Sequence variants of an antibody Fv designed against MoaD

The target was molybdenum cofactor biosynthesis protein MoaD from Halorhodospira halochloris: MSTTKEHIAVYIEFFGAFREYGTGVELSLESGCRAEQVKLALESTIGSGAANLLTHSVLADEEQILGPDWQLDKPAHLAILPPVSGG

The starting Fv, with its heavy chain (HC) and light chain (LC) each numbered sequentially, was: VH: EVQLQQSGAELVRPGSSVKISCKGSGYTLPIAVVNWVKQRPGQGLEWIGQIFVGYGIANYNGKFKGKATLTADKSSSTAYMQLSSLTSEDSAVYFCASRPFEQFGYLGFWGQGTSVTVSS VL: DIVLTQSPASLTVSLGQRATISCRASESLSSSGGSYIHWYQQKPGQPPKLLIYRASNLASGIPARFSGSGSRTDFTLTINPVEADDVATYYCQQSSRGLMTFGGGTKLEIK

Folding the sequences together gives this model.
């Protein structure tokens, strides 16, 4: 059964190479989104030129890197962290 | 309450390096973002860069790449800035400033400043 | 890089009067989340202290006689009424795009 889900605010702060795209962005996403869905929404917002960088990047909250079981269930402030490199 | 304590004043010679520290004492700051700001005597404020302490990832003002290196020790809630190849242009007060993770973009908590004097 | 131009560089006012400090950005600071421009007060020998965040929000513990306004490229810090404790240098700062930048400062004095 299809239901209308609540949309939840997610702020994504940019680090490292992502600073090319700004300092951060706010997204409105459906409750239950997993980390990979958040990354896809971020790509849609900042442009397909970031696709490769995003593929190698992780989302993190204040305590940990988000794993495959993470789901969006309340307003969140996340960081997008590029791979460790020369900067 | 978040409080930032910076290491003491430094008097150093040209060509040397100095490392200043910034220690948080209120809450655990594993994901705290610590910013560094330079102020030369009688002049304004200049952003050097920031470090996400819990993850050790830094962003730099390009003007300070090669001059400043930002690091952090997660276990002690301490951020560091090393300044290398010092010249008289590096004589300034250096502030660290942090924010709670949720308060993006502005600097609510400041250290007392560390004076660096480069003289021969 | 976004350049912030503050005016005036120095300002002398009487106690009880209004002080108005301008900050002009080289490009628009407006976004869907508001305007990411912030104001700080700095007294000699002290670190800066946050007064206003995101153009118009009063920081915790700051008296209501401080206010911020503006949009796009033109922003204003207003102090009304000015009190003796307000003698300081005031800085605007942007965090909208690129590297974080500060205005050149405005020194406030009481006559």
């Amino acid at each position: 059964m299809s239901t209308t889900k609540e949309h939840i605010a997610v702020y994504i702060e940019f680090f490292g190479a992502f600073r090319e795209y700004g300092t951060g962005v706010e997204l409105s996403l459906e409750s239950g989104c997993r980390a990979e869905q958040v990354k896809l929404a971020l790509e849609s917002t900042i442009g397909s030129g970031a696709a490769n960088l995003l593929t190698h990047s992780v989302l993190a909250d204040e305590e940990q890197i988000l794993g495959p079981d993470w789901q969006l269930d309340k307003p969140a402030h996340l960081a997008i962290l590029p791979p460790v490199s020369g900067g | 309450e978040v409080q930032l304590q910076q290491s003491g004043a430094e008097l150093v010679r040209p060509g040397s390096s100095v490392k200043i520290s910034c220690k948080g004492s209120g809450y655990t700051l594993p994901i705290a973002v610590v910013n560094w700001v330079k102020q030369r005597p009688g002049q304004g404020l200049e952003w050097i860069g920031q470090i996400f302490v819990g993850y050790g990832i830094a962003n730099y003002n390009g003007k300070f790449k090669g001059k400043a290196t930002l690091t952090a020790d997660k276990s002690s809630s301490t951020a560091y800035m090393q300044l290398s190849s010092l010249t008289s242009e590096d004589s300034a007060v250096y502030f660290c400033a942090s924010r709670p993770f949720e308060q993006f973009g502005y600097l609510g908590f400041w250290g007392q400043g560390t004076s660096v004097t480069v003289s021969s | 890089d976004i350049v912030l131009t503050q005016s005036p560089a120095s300002l002398t006012v009487s106690l009880g009067q209004r002080a108005t400090i301008s900050c002009r950005a080289s490009e628009s600071l407006s976004s869907s989340g508001g305007s990411y421009i912030h104001w700080y007060q700095q007294k000699p020998g002290q670190p800066p202290k946050l007064l206003i965040y995101r153009a118009s929000n009063l920081a915790s513990g700051i008296p209501a006689r401080f206010s911020g306004s503006g949009s796009r490229t033109d922003f204003t810090l207003t102090i009304n009424p000015v009190e003796a404790d307000d003698v300081a240098t005031y800085y605007c700062q942007q965090s909208s795009r690129g590297l974080m930048t500060f205005g050149g400062g405005t020194k406030l004095e009481i006559k």

All structures and effects on binding were computed, and none has been tested experimentally.

The first variant combined HC Ile31Val + HC Phe104Tyr + LC Ser96Thr. HC Ile31 had packed against target Glu62 and HC Phe104 against target Tyr11, Glu13 and His77, while the LC Ser96 backbone hydrogen-bonded to target Thr23. The replacements were predicted to compromise affinity, and the starting design remained the parent sequence. No reliable binding pose emerged, and the loss could not be assigned to any one change.

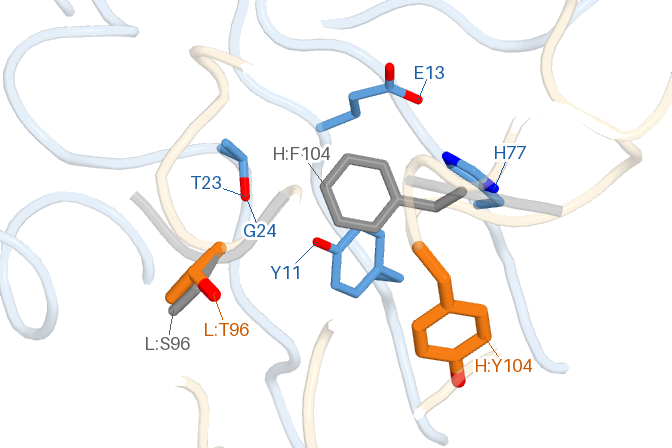
HC Phe104Tyr + LC Ser96Thr overlaid on the parent pose near target Tyr11, Glu13, Thr23 and His77, with old side chains gray, new ones orange and target residues blue. Throughout, dashed lines are the polar contacts of just the one model drawn; the description keeps to bonds found in a majority of the models.

Next came HC Ile31Asn + HC Phe101Tyr + LC Tyr36Ser. HC Ile31 had contacted target Glu62, and LC Tyr36 had grazed target Tyr11. HC Phe101, in CDR-H3, lay against target Glu62, His77, Leu78 and Ala79, with a backbone hydrogen bond to His77. The combination lowered predicted affinity and was dropped. The variant could not be placed with confidence, leaving the cause unresolved.

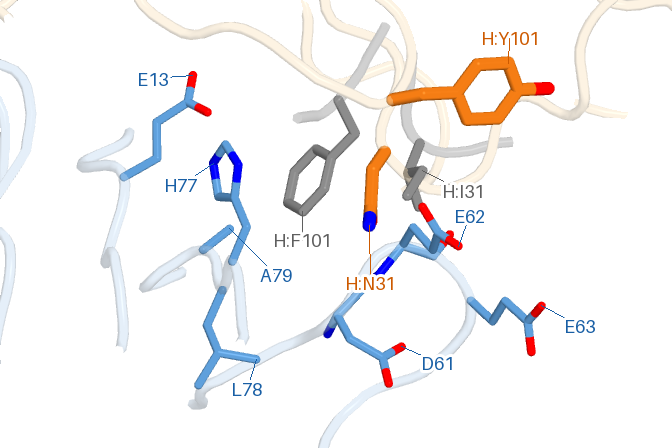
HC Phe101Tyr + HC Ile31Asn overlaid on the parent pose near target Glu62, His77, Leu78 and Ala79.

HC Asn59Phe replaced a CDR-H2 residue that packed against target Phe15 and Arg19 and hydrogen-bonded to the target Gly16 backbone. The binder bearing it was predicted to engage the target less tightly than the parent sequence did. Its pose was uncertain, but a phenyl ring cannot make that hydrogen bond and may have been too bulky.

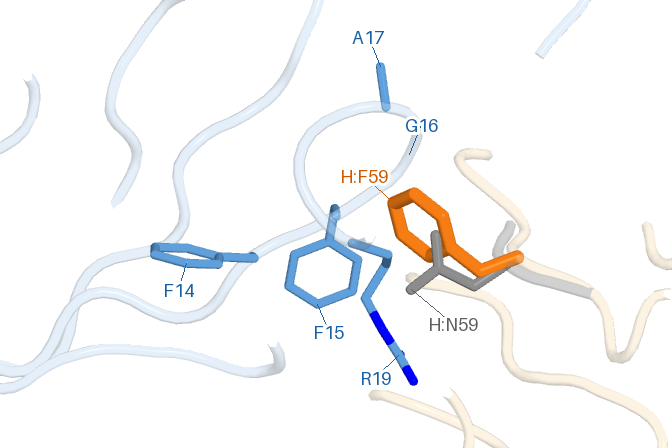
HC Asn59Phe overlaid on the parent pose near target Phe15, Gly16 and Arg19.

In HC Gln50Ala + HC Ile57Tyr + HC Phe104Glu, the original glutamine had brushed target Glu13, Phe15 and Arg19. The isoleucine had rested on target Phe15 and Leu81, and the phenylalanine on target Tyr11, Glu13 and His77. These replacements compromised predicted affinity and gave no dependable pose. Repulsion between HC Glu104 and target Glu13 was plausible, although that change was not isolated.

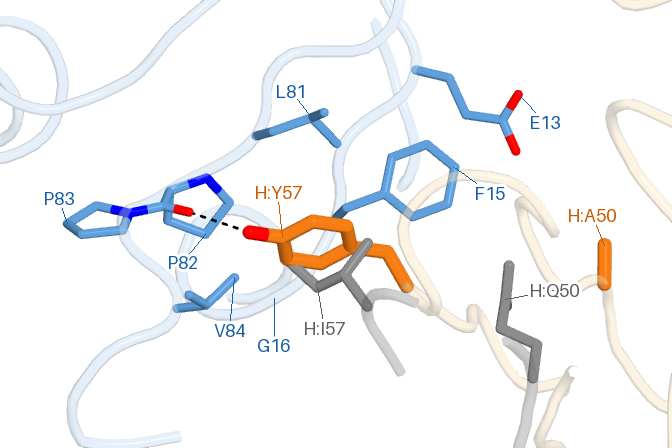
HC Ile57Tyr + HC Gln50Ala with target Glu13, Phe15, Leu81 and Pro82.

HC Ile31Leu + HC Gly54Arg altered the CDR-H1 residue against target Glu62 and a CDR-H2 glycine without a stable contact. The pair raised predicted affinity and became part of the parent sequence. HC Leu31 still met target Glu62, while HC Arg54 hydrogen-bonded to that residue's backbone and packed against target Glu63. HC Phe52 and HC Tyr55 gained packing with target Glu62 and Asp61, respectively. A positive side chain probably suited this acidic loop, though neither replacement was tested alone.

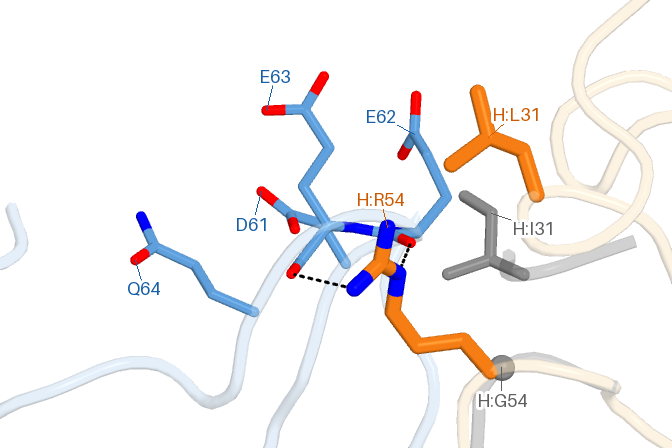
HC Ile31Leu + HC Gly54Arg with target Asp61, Glu62, Glu63 and Gln64.

Another variant carried HC Pro30Ala + HC Val33Ile + LC Gly98Asp. The proline had made no consistent contact, the valine had lightly touched target Phe15, and the glycine backbone had hydrogen-bonded to target Arg19. This binder was predicted to engage the target far less tightly than the parent sequence did, and its pose was unresolved. Proline and glycine have unusual backbone preferences, so replacing either may have distorted a loop.

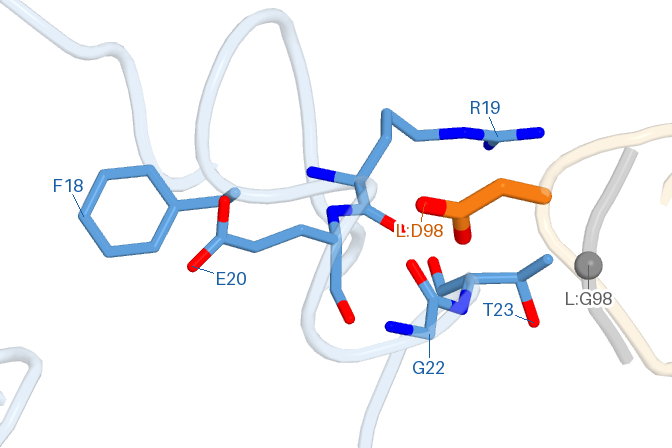
LC Gly98Asp overlaid on the parent pose near target Arg19, Glu20 and Thr23.

HC Leu31Gly + HC Ile57Val + LC Ser32Asp followed. The leucine had packed against target Glu62 and the isoleucine against target Phe15, Pro82 and Val84, while the serine hydrogen-bonded to target Glu26. The replacements boosted predicted affinity and were carried forward. HC Val57 sat on target Phe15 and Leu81, whereas HC Gly31 and LC Asp32 only skimmed target Glu62 and Glu26, respectively. HC Tyr55 lost its packing with target Asp61, and LC Ser96 its bond to target Thr23. These mostly diminished contacts did not explain the gain.

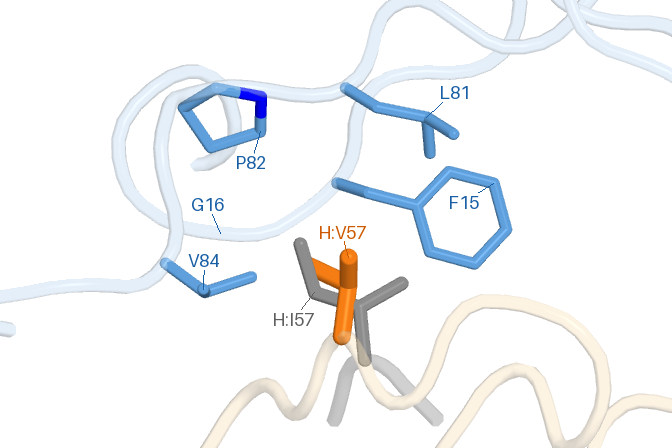
HC Ile57Val with target Phe15, Leu81, Pro82 and Val84.

HC Phe101Glu replaced the ring then lying among target Glu13, Phe15, Glu62, His77, Leu78 and Ala79. It sharply lowered predicted affinity, and no credible pose was found. The likely reason was the loss of hydrophobic packing, compounded by a negative charge near the target's glutamates.

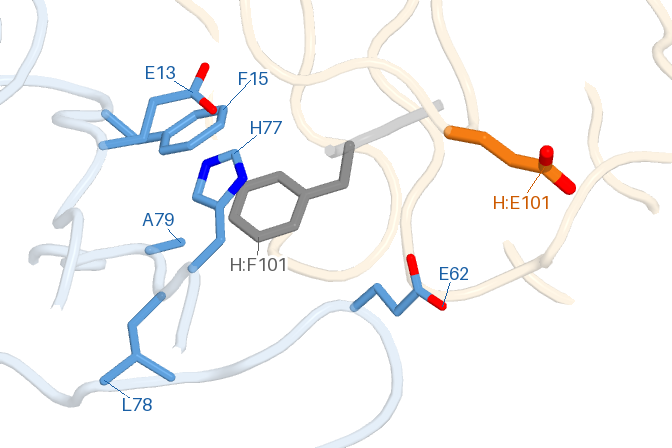
HC Phe101Glu overlaid on the parent pose near target Glu13, Phe15, Glu62 and His77.

HC Val33Ile was then examined alone, at a position packed against target Phe15. The binder bearing it was expected to engage the target about as tightly as the parent sequence did, and valine was retained. Isoleucine made the same contact, suggesting that the large predicted loss in the earlier combination involved HC Pro30Ala, LC Gly98Asp or both.

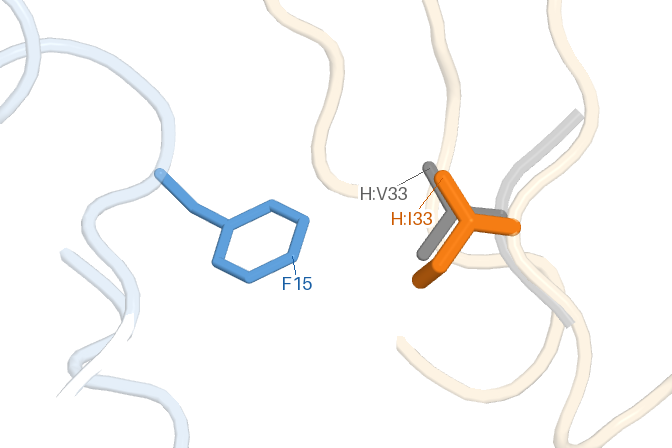
HC Val33Ile with target Phe15.

HC Asn59Arg changed the asparagine that still lay against target Phe15 and Arg19 and hydrogen-bonded to the target Gly16 backbone. The replacement severely compromised predicted affinity and was discarded. No trustworthy pose was obtained. Like phenylalanine, arginine may have been too large for the site, and repulsion from target Arg19 could account for the greater penalty.

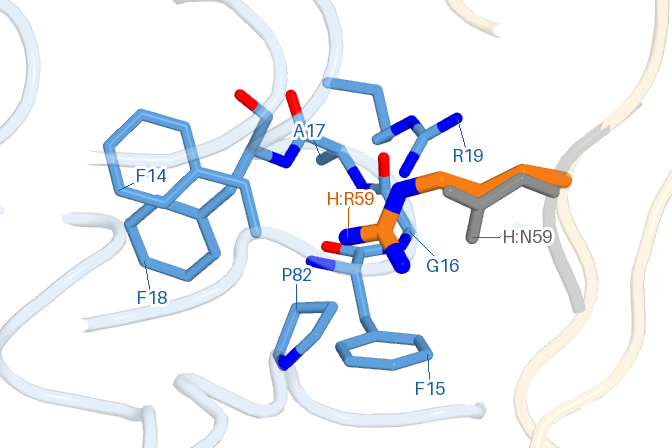
HC Asn59Arg overlaid on the parent pose near target Phe15, Gly16 and Arg19.

HC Val57Tyr enlarged the side chain resting on target Phe15 and Leu81. The replacement kept predicted affinity about the same and was not adopted. Tyrosine preserved those contacts, packed against target Pro82 and hydrogen-bonded to its backbone. The position apparently had room for a ring, although the extra contacts brought no net benefit.

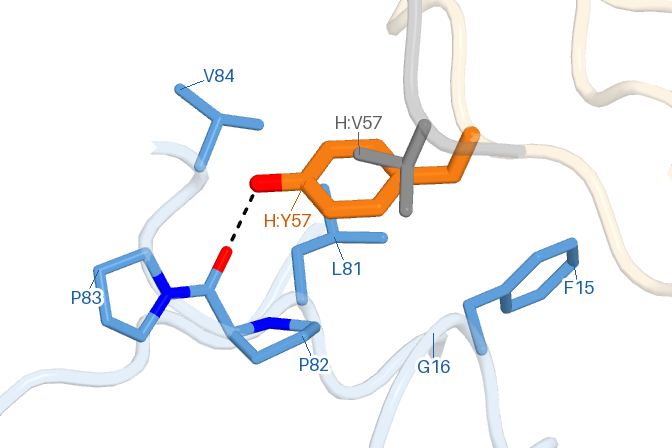
HC Val57Tyr with target Phe15, Leu81, Pro82 and Val84.

HC Phe104Pro exchanged the CDR-H3 ring that by then contacted target Tyr11, Glu13 and Thr23. The binder bearing it was predicted to engage the target more tightly and became the parent sequence. Proline packed against target His77 instead, and HC Asn59 lost its packing with target Phe15. The contacts alone did not account for the gain. Because proline restricts the backbone, it may have held the loop in a shape suited to binding.

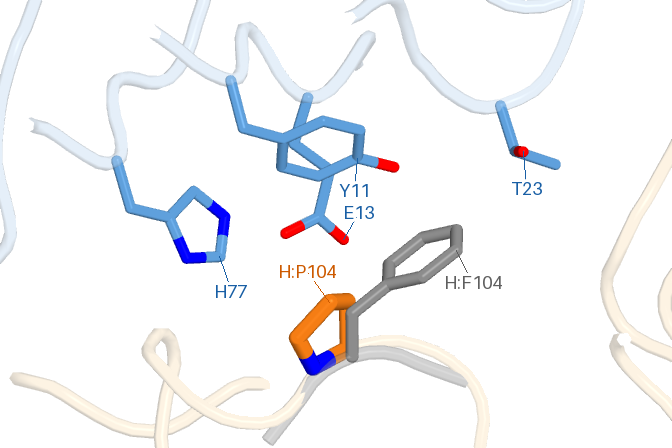
HC Phe104Pro with target Tyr11, Glu13, Thr23 and His77.

The next variant was HC Gly31Val + HC Pro104Arg + LC Asp32Val. The glycine had grazed target Glu62, the proline had rested on target His77, and the aspartate had no persistent partner. The set greatly compromised predicted affinity and was dropped. HC Arg104 packed against target Tyr11 and formed a salt bridge with target Glu26, which LC Val32 also touched. HC Val31 made no stable contact, and LC Gly98 lost its backbone bond to target Arg19. The salt bridge apparently could not compensate for the lost contacts or, possibly, a more flexible CDR-H3.

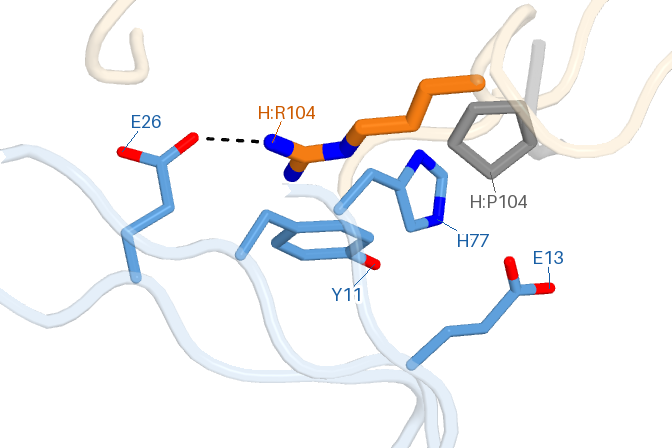
HC Pro104Arg with target Tyr11, Glu13, Glu26 and His77.

HC Phe101Leu replaced the ring surrounded by target Glu13, Phe15, Asp61, Glu62, His77, Leu78 and Ala79. It left computed affinity essentially unchanged, and phenylalanine was kept. Leucine reached the same residues and added a backbone hydrogen bond to target Glu62, while HC Asn59 and HC Glu102 gained packing with target Phe15 and His77, respectively. Taken with the glutamate result, this suggested that the site needed hydrophobic bulk but not necessarily an aromatic ring.

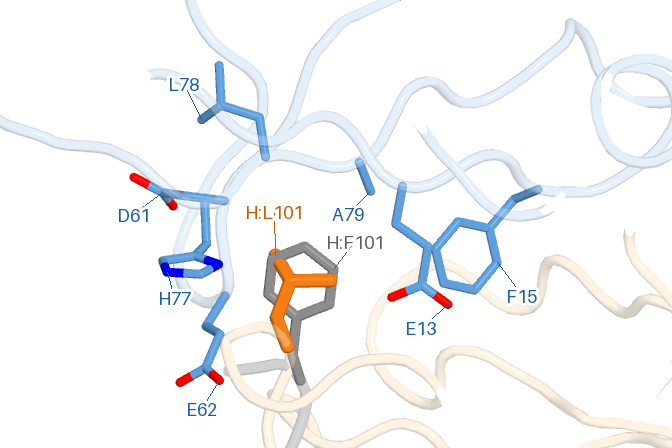
HC Phe101Leu with target Phe15, Glu62, His77, Leu78 and Ala79.

HC Thr28Asn altered a CDR-H1 residue that had no lasting contact with the target. The binder bearing it was predicted to engage the target more tightly than the parent sequence did, and the replacement was carried forward. Asparagine hydrogen-bonded to target Glu63. HC Glu102 also gained packing with target His77, while HC Phe101 lost its packing with target Glu13. The amide extends farther than the threonine hydroxyl, which probably allowed it to reach the acidic loop.

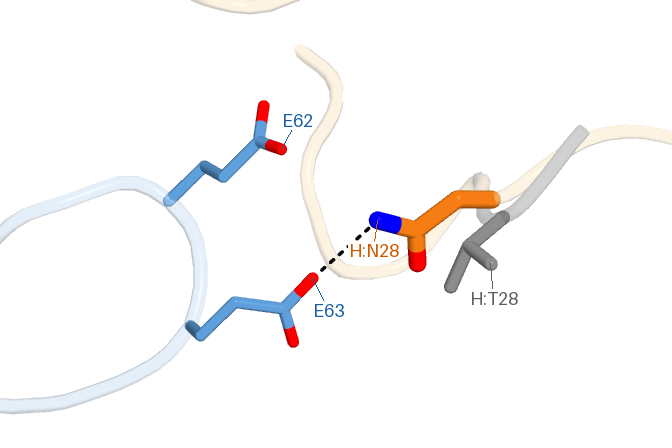
HC Thr28Asn with target Glu62 and Glu63.

In HC Val57Ile + HC Asn59Tyr + HC Phe101Val, the valine had lain on target Phe15, Leu81 and Pro82, and the asparagine on target Gly16 and Arg19. The phenylalanine had contacted target Phe15, Asp61, Glu62, His77, Leu78 and Ala79. The combination heavily compromised predicted affinity, and the variant could not be positioned reliably. Isoleucine had been accommodated earlier, so crowding by HC Tyr59 and incomplete packing by HC Val101 seemed the likelier causes, though neither was isolated.

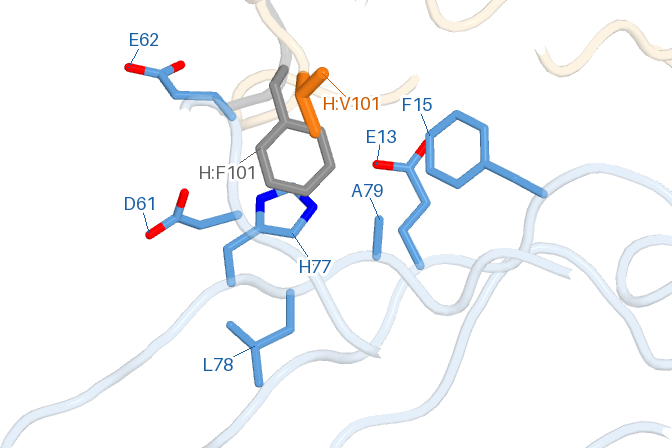
HC Phe101Val overlaid on the parent pose near target Phe15, Glu62, His77, Leu78 and Ala79.

HC Asn28Leu exchanged the amide bonded to target Glu63 for a nonpolar group of similar size. It lowered predicted affinity, so asparagine stayed. Leucine found no consistent partner, although HC Phe101 regained packing with target Glu13. Since both threonine and leucine lacked the bond to target Glu63 and fared worse, that bond probably explained the advantage of asparagine.

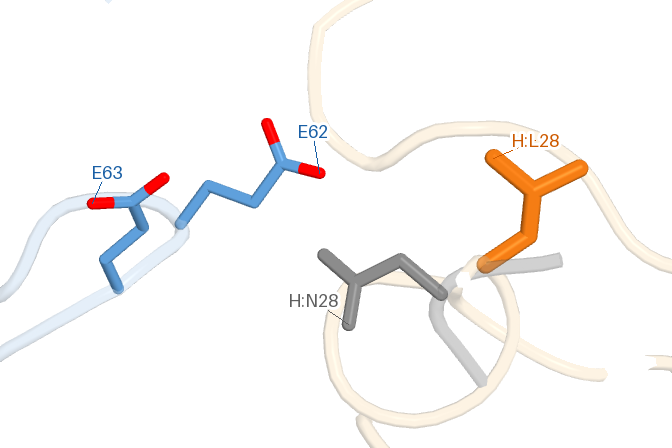
HC Asn28Leu with target Glu62 and Glu63.

LC Gly33Leu added a side chain at a CDR-L1 position without a stable target contact. The binder bearing it was expected to engage the target about as tightly as the parent sequence did, and glycine was retained. Leucine packed against target Tyr11, and LC Ser95, LC Arg97 and LC Gly98 gained backbone hydrogen bonds to target Thr23. Why these additions brought no net gain was unclear.

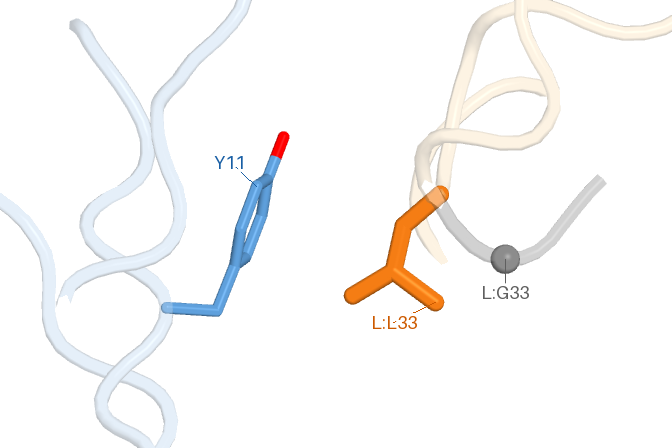
LC Gly33Leu near target Tyr11, with the parent binder overlaid on the variant pose.

The best design overall carried HC Thr28Asn + HC Ile31Gly + HC Gly54Arg + HC Ile57Val + HC Phe104Pro + LC Ser32Asp. Its interface was modeled with confidence, and it was predicted to bind far more tightly than the starting Fv. Its sequence was: VH: EVQLQQSGAELVRPGSSVKISCKGSGYNLPGAVVNWVKQRPGQGLEWIGQIFVRYGVANYNGKFKGKATLTADKSSSTAYMQLSSLTSEDSAVYFCASRPFEQPGYLGFWGQGTSVTVSS VL: DIVLTQSPASLTVSLGQRATISCRASESLSSDGGSYIHWYQQKPGQPPKLLIYRASNLASGIPARFSGSGSRTDFTLTINPVEADDVATYYCQQSSRGLMTFGGGTKLEIK

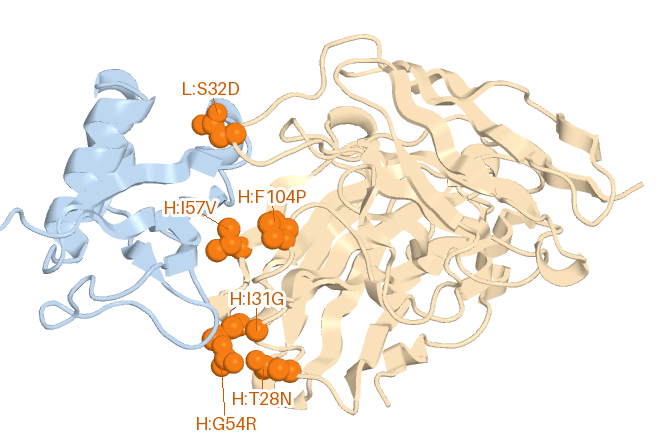
The whole final complex, with the target pale blue, the binder pale orange and side chains that differ from the start shown as orange spheres.

Overall, the predictions favored an interface carried mainly by the heavy chain. At its center, HC Val33, Phe52, Tyr55, Val57 and Phe101 covered the hydrophobic surface formed by target Phe15, Ala79 and Leu81. HC position 101 suited a large nonpolar side chain, either phenylalanine or leucine, while HC 33 also accepted isoleucine and HC 57 tyrosine. The target's acidic loop favored hydrogen-bond donors and positive charge: in the final model, target Glu63 took a hydrogen bond from HC Asn28 and formed a salt bridge with HC Arg54, and HC Tyr55 bonded to the backbone of target Asp61 and Gln64. HC Arg99, which was never varied, paired with target Glu13.

The predictions also favored proline at HC 104, against target His77, and a compact asparagine at HC 59, beside target Gly16 and Arg19. They argued against an acidic residue at HC 101, bulky or positive residues at HC 59 and leucine at HC 28. On the weaker evidence of combined replacements, they also discouraged charged residues at HC 104 and the loss of HC Pro30 or LC Gly98.